The target was the Fe-S cluster assembly iron-binding protein IscA from Actinomycetes.

Target sequence: MLTLTDNARFAVQDIAARAGLPEEGGLRIAESEAQTGAFELSLVAAPLDGDEIIDAGSAHVYVEPTTSEILADQKLDAVPSPEGTGFLLAPQDAPDAGADGVAR

Starting minibinder: KKKKITLIFIFEIDGDEKKIEEAEKKVKKFAEENGFKFINAFPIPNDGKGDYEFVAFSIYRYED

Here is the predicted structure of the unmutated complex.
């Protein structure tokens, strides 16, 4: 199952609030249909039927069911980015993003 | 074996194509400086009531 760091939980809550999502609204992750191995994000008002509901504490993260296996050993982290909001997808055993904004 | 790391940068865009171009330049420059390859740019659909348009840029690299 995809896991979230504390940074990612805060980032998801922040972008969901800025997007004006309802309480169950959150970040949805799916593999790109246009580019194999790439991921696309959407801000959804609720999980779609069959979506995996990720344990994200107070944040809401959903994974398309066909993408769940690809992300099962991954983590979602957030980078403190001067360029905007940044998310990191990496293996769960990789170092978390630091205050510098890029994994070492 | 090698670990794949993907970064996805999200920018708020208010319909200004110049802002999209500037954001893309920043992400591509960051990728060059840090050894990432550029994957794609995509709009982020937003079901919310906010007026913001969001665009994302994905980059990746492998780490040992």
């Amino acid at each position: 199952m995809l896991t979230l760091t504390d940074n990612a939980r805060f980032a998801v809550q922040d972008i969901a609030a800025r997007a004006g999502l309802p309480e169950e609204g959150g970040l949805r992750i799916a593999e790109s249909e246009a580019q194999t191995g790439a991921f696309e994000l959407s801000l959804v008002a609720a999980p779609l039927d069959g979506d995996e509901i990720i344990d994200a504490g107070s944040a809401h993260v959903y994974v398309e069911p066909t993408t769940s296996e690809i992300l099962a050993d991954q983590k979602l982290d957030a980078v403190p980015s001067p360029e905007g909001t940044g998310f990191l997808l990496a293996p769960q055993d990789a170092p978390d993003a630091g205050a510098d904004g890029v994994a070492r | 074996k090698k670990k794949k790391i993907t970064l996805i940068f999200i920018f708020e865009i208010d319909g200004d194509e110049k802002k999209i171009e500037e954001a893309e330049k920043k992400v591509k420059k960051f990728a060059e400086e840090n050894g990432f390859k550029f994957i794609n740019a995509f709009p982020i659909p937003n079901d919310g009531k906010g007026d913001y348009e969001f665009v994302a840029f994905s980059i990746y690299r492998y780490e040992d």

All structures below, and every gain, loss or lack of change, were estimated by computation rather than measured.

The first variant, I8L/I10H/F11N, was predicted to bind worse than the starting design. In the binder's first strand, I8 and I10 had formed backbone hydrogen bonds with target F87 and T85, while their side chains covered target L41, I15 and F87. L8 instead lay against target G86, H10 turned to target E83, and N11 lost the phenylalanine's contact with E83. Isoleucine favors extended strands, so removing it may have disturbed the pairing, although no replacement was tested alone.

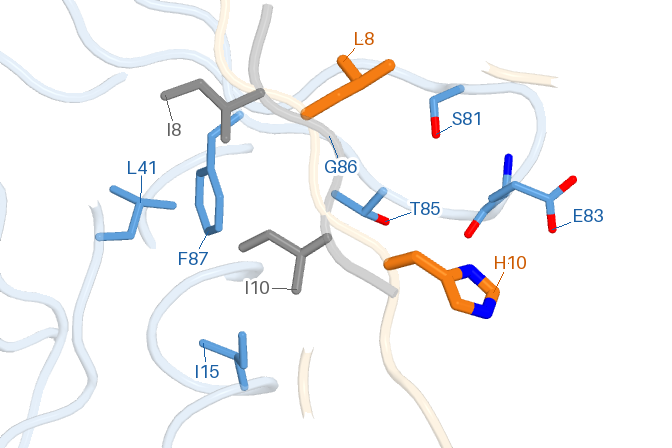
I10H and I8L, with old side chains in gray, new ones in orange and target residues, including I15, L41, E83 and F87, in blue. Throughout, dashed lines are the polar contacts of just the one model drawn; the discussion ignores those that don't recur across predictions.

E22K/I44V was predicted to be neutral. Position 22, in the binder's helix, had no lasting contact with the target with either charge. In a binder loop, V44 still met target S42 and L43 but no longer reached L41 as isoleucine had, suggesting that a slightly smaller hydrophobic residue was tolerated.

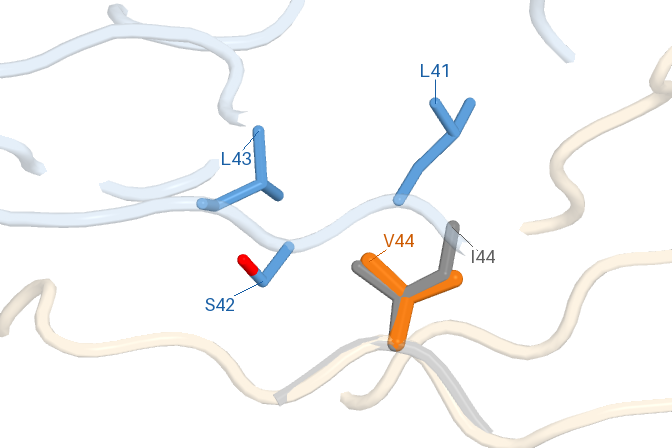
I44V beside target L41, S42 and L43.

With F11Y/P45K/Y52G, predicted affinity was essentially unchanged. Y11 rested against target E83 as phenylalanine had. Loop residue K45 gave up the proline's contact with target S42 but kept the backbone hydrogen bond to L43. G52 lost most of the tyrosine's contact with target R18, which appeared dispensable in this combination.

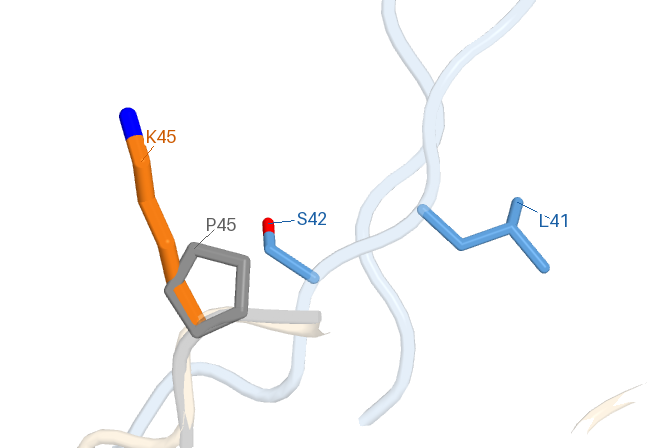
P45K near target L41 and S42.

F11L/F36P/D47A was predicted to be strongly deleterious. The binder could not be placed reliably on the target, so only the old contacts offered clues. Loop residue D47 had hydrogen-bonded to the backbone of target L43 and A45 and lain against V44, whereas F11 had touched target E83 and F36 had only grazed target V102. Losing the aspartate's anchoring was a plausible cause, but so was a loop distorted by proline at 36.

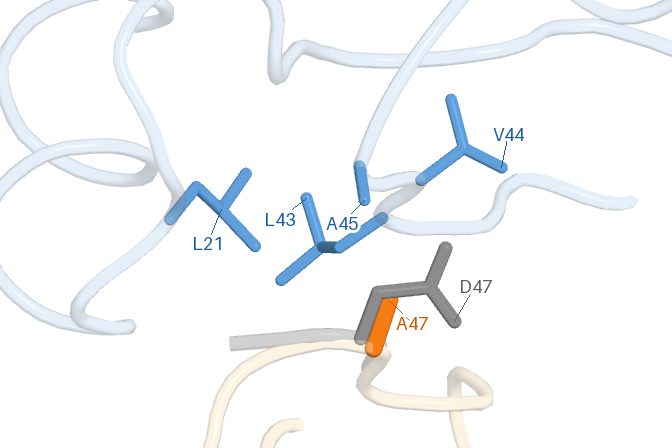
D47A with target L21, L43, V44 and A45.

The predicted effect of F36Y/K49M, both in binder loops, was negligible. Y36 lost an already marginal contact with target V102. M49 kept the backbone hydrogen bond to target G20, though not to A19. The lysine had interacted through its main chain, which may explain why its charge seemed to matter little.

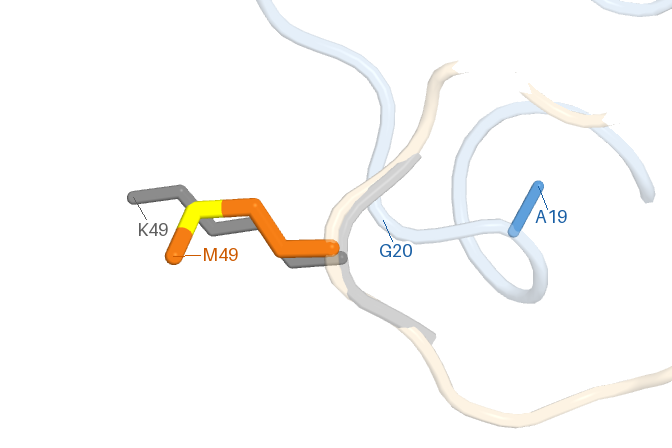
K49M next to target A19 and G20.

F11T/N46I was predicted to bind about as well as the starting design. T11 only brushed target E83, and I46 occupied the asparagine's place against target A19 and L43, a nonpolar surface compatible with isoleucine. Binder K49 and G50 lost their main-chain pairing with the target, perhaps partly offset by a new hydrogen bond from K49 to the backbone of target A19.

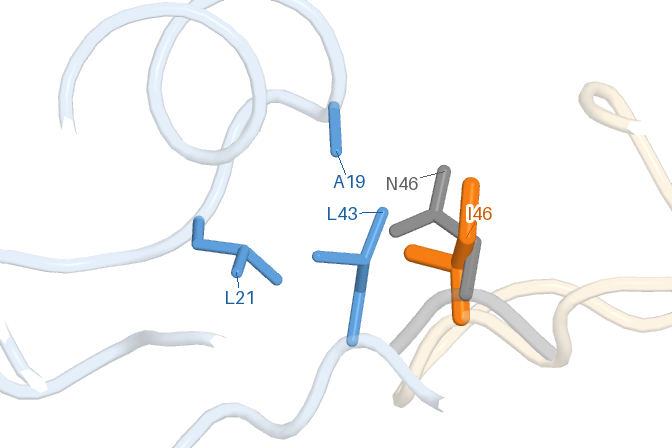
N46I among target A19, L21 and L43.

T6P/G48T/F54Q was a much poorer predicted binder. F54, in the binder's third strand, had covered a hydrophobic patch of target I15, A19 and L43, which the polar glutamine hardly reached. P6 retained backbone bonding to target L89 and met F39, and loop residue T48 settled against target G20 and L21, but binder K3 and K4 lost their contacts. The uncovered patch and a proline straining the first strand could both have contributed.

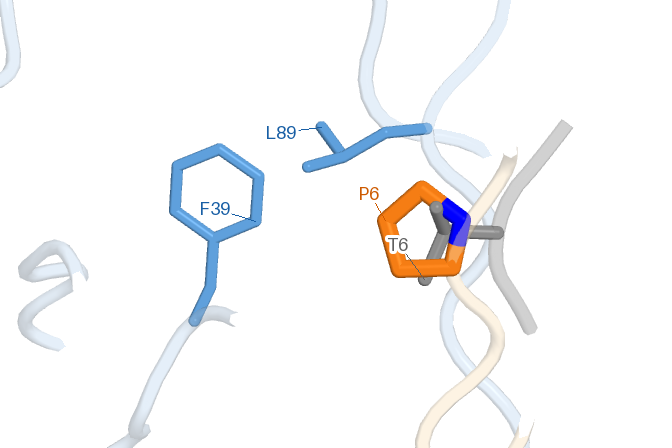
T6P beside target F39 and L89.

For K3R/I5F/K26W, predicted affinity was higher, and this variant became the current lead. Near the binder's N-terminus, R3 preserved the lysine's salt bridge to target D93 and its contact with P91. In the first strand, F5 kept the isoleucine's contacts with target L88 and A90 and extended to P91 and A94. On the helix, K26 had touched target E83, whereas W26 lay against S81 and P82. Aromatic rings often sit well against proline, so either new ring may have helped.

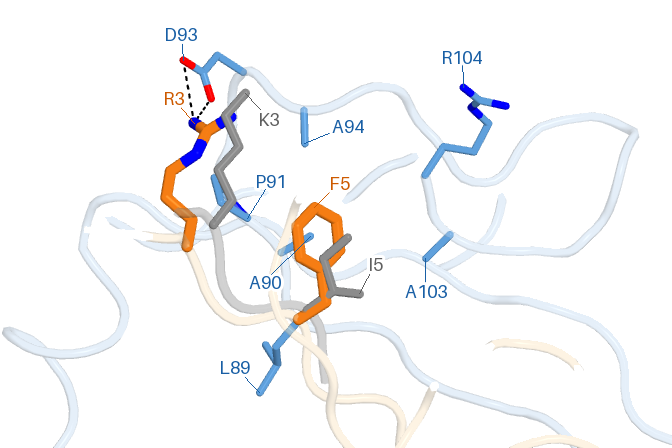
I5F and K3R with target residues including A90, P91, D93 and A94.

F5M/P45Q was predicted to bind better than the current lead, and both replacements were carried forward. Of the phenylalanine's partners, M5 retained only target A90. Q45 kept the backbone hydrogen bond to target L43 but lost the proline's contact with S42. Elsewhere, binder R61 came up against target R104, despite their like charges. These contacts did not readily explain the gain.

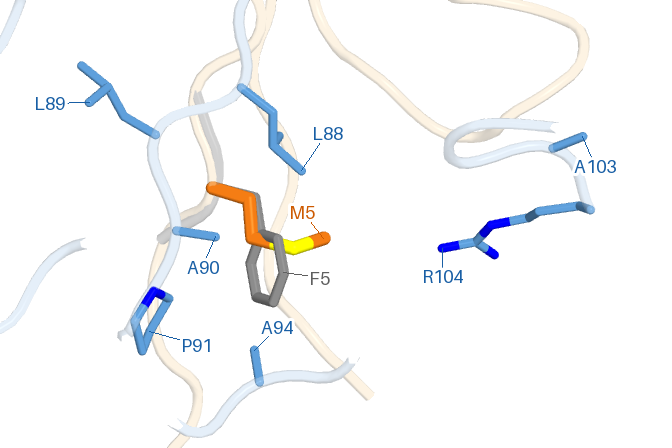
F5M near target L88 to P91, A94, A103 and R104.

N46V/S58R had a negative predicted effect. V46 touched target L43 just as asparagine had. In the third strand, S58 had made no stable contact, while R58 reached target A38 and the backbone of F39. However, binder I10, K49 and R61 lost interactions with target L41, G20 and R104, respectively, so accommodating the long arginine may have cost more than it added.

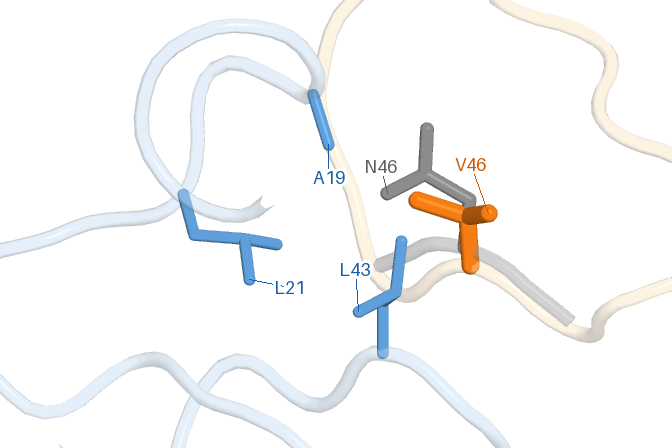
N46V with target A19, L21 and L43.

Predicted affinity was lower for F9E/F30Y. In the first strand, F9 had spread across target V79, S81 and G86, whereas E9 offered only a hydrogen bond to S81. On the helix, Y30 lost the phenylalanine's contact with target V102. Packing against target L41 and F87 also thinned, consistent with a carboxylate being a poor substitute for a ring on this largely nonpolar surface.

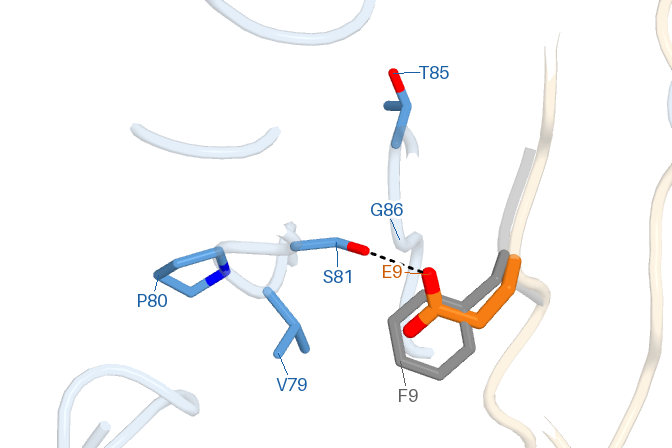
F9E facing target V79, P80, S81, T85 and G86.

I8L/E33N/Q45D was predicted to bind far worse than the current lead. Yet L8 kept the isoleucine's contacts with target L41 and F87, D45 kept the backbone bond to target L43, and helix residue N33 lost only a faint contact with target R104. Nearby, binder L7 came away from target G86 and F87, and M5 shifted from target A90 to L88. Both variants containing I8L had fared poorly, hinting that the strand preferred a beta-branched residue there, but the contacts left the size of this drop unexplained.

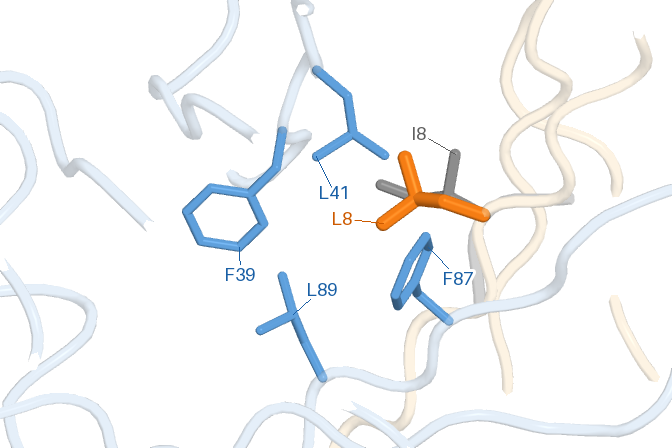
I8L among target F39, L41, F87 and L89.

T6Y/F30V/G50N was predicted to be deleterious. Y6 kept the threonine's backbone bond to target L89, adding contact with F39 and a hydrogen bond to G37. Loop residue N50 bonded to the backbone of target R18 and A19, where glycine had hardly engaged. Against this, the smaller V30 lost target V102, and binder L7 and F9 lost some packing. The new hydrogen bonds apparently did not make up for those losses.

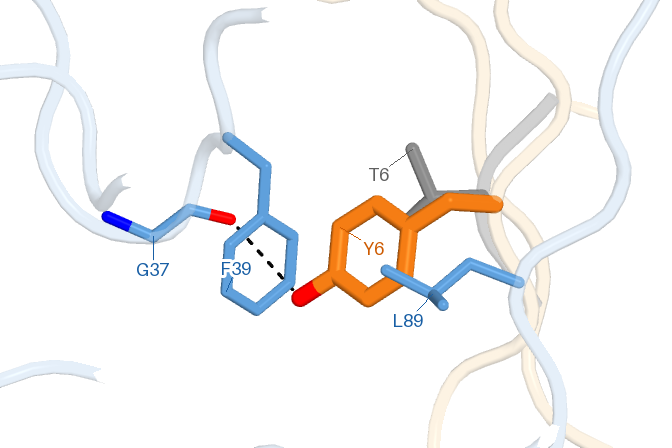
T6Y beside target G37, F39 and L89.

R3K/T6I was a poorer predicted binder than the current lead. K3 stayed against target P91, but its salt bridge went to D73 instead of D93. I6 kept the backbone bond to target L89 and added contact with F39, while binder M5 moved from target A90 to L88 and I10 lost target L41. As with proline and tyrosine at position 6, reaching F39 came with losses elsewhere, possibly because the strand shifted.

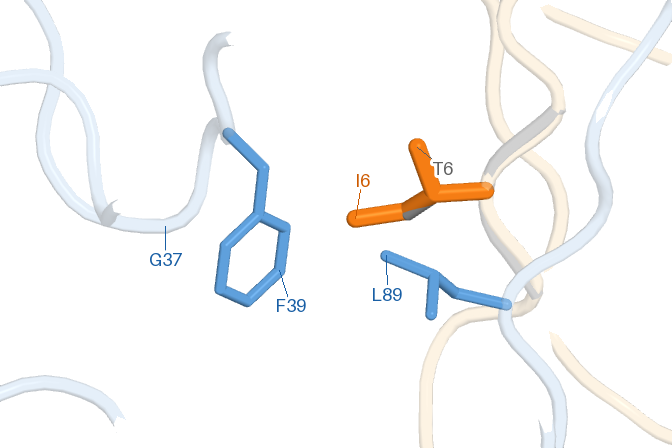
T6I with target G37, F39 and L89.

The predicted effect of M5E/N40H/E63R was negative. E5 only skimmed target L88 to A90, a nonpolar stretch that probably suited methionine better than a charged residue. In the second strand, H40 made firmer contact with target Q35 than asparagine had. Near the binder's C-terminus, E63 had grazed target P91, whereas R63 bonded to the backbone of target R104, and binder R61 lost its packing there.

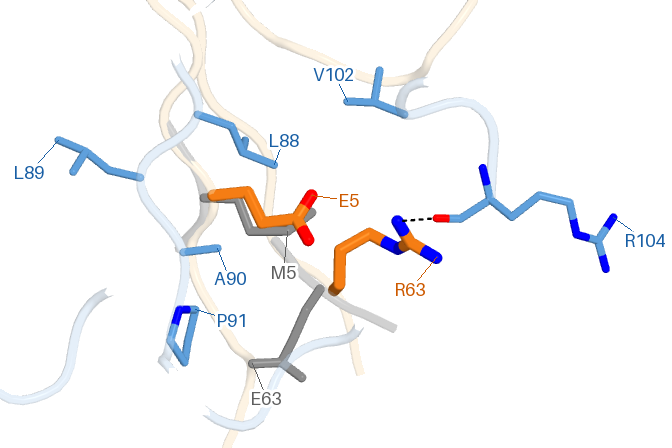
M5E and E63R near target L88 to P91, V102 and R104.

With M5L/R61V, predicted affinity was much lower. L5 touched target L88 and P91 as well as A90, a wider footprint than methionine's. In the third strand, however, R61 had hydrogen-bonded to the backbone of target V102 and lain along V102 and R104, and the short valine kept none of this. Binder F30 also lost target V102, and L7 lost target G86 and F87. Releasing the target's C-terminal tail was a likely contributor, though M5L could not be excluded.

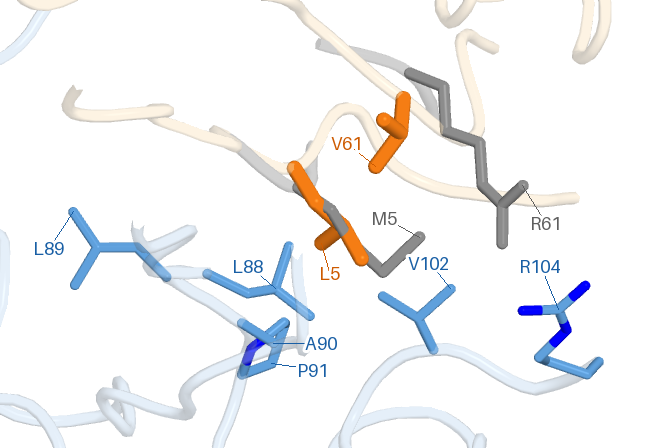
M5L and R61V with target L88 to P91, V102 and R104.

R3K/E12P/G35D was predicted to bind worse. K3 preserved the arginine's contacts with target P91 and D93, and loop residue D35 formed a salt bridge with target R104, which glycine had scarcely reached. In the first strand, P12 touched target E83 but gave up the glutamate's salt bridge to R18. That loss, or proline's constraint on the backbone, may have outweighed the new charge pair.

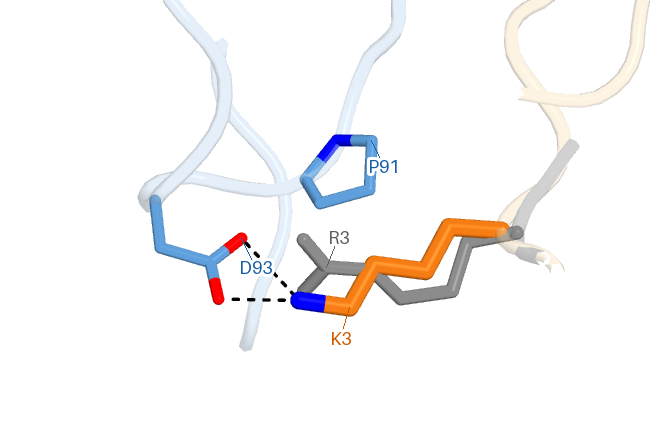
R3K next to target P91 and D93.

The best design overall therefore carried K3R/I5M/K26W/P45Q. It was predicted to bind far better than the starting design, and its interface was modelled with confidence.

Final sequence: KKRKMTLIFIFEIDGDEKKIEEAEKWVKKFAEENGFKFINAFPIQNDGKGDYEFVAFSIYRYED

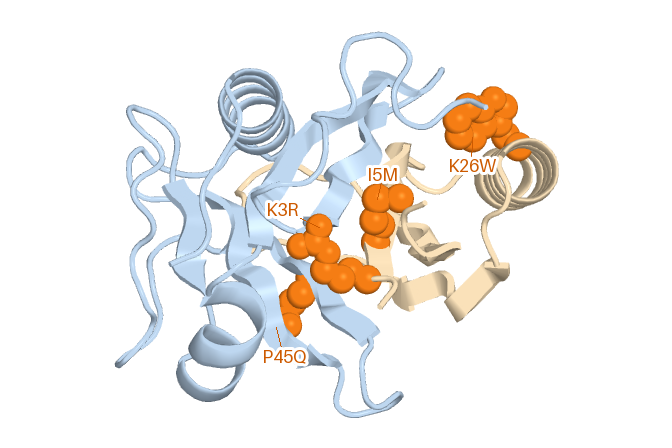
The whole final complex, with the target in pale blue, the binder in pale orange and side chains that differ from the start as orange spheres.

Taken together, the predictions favored a binder whose first strand paired with target T85, F87 and L89 and carried hydrophobic side chains at L7, I8, F9 and I10, with threonine at 6. Opposite charges flanked that strand, with binder R3 meeting target D93 and binder E12 meeting target R18. Binder F54 covered target I15, A19 and L43, while the loop from 44 to 47 followed target L41 to A45, using a hydrophobic residue at 44, the backbone at 45 and aspartate at 47. The favored combination also had methionine at 5, tryptophan at 26 against target P82, and F30 and R61 holding the target's tail.

Because replacements always came in groups, preferences at single positions remained inferences. Binder positions 11, 22, 49 and 52 appeared fairly tolerant. The predictions argued against proline in the first strand, leucine at 8, polar or charged residues at 5, 9, 10 and 54, shortening D47 or R61, and adding peripheral contacts at the expense of packing along the paired strand.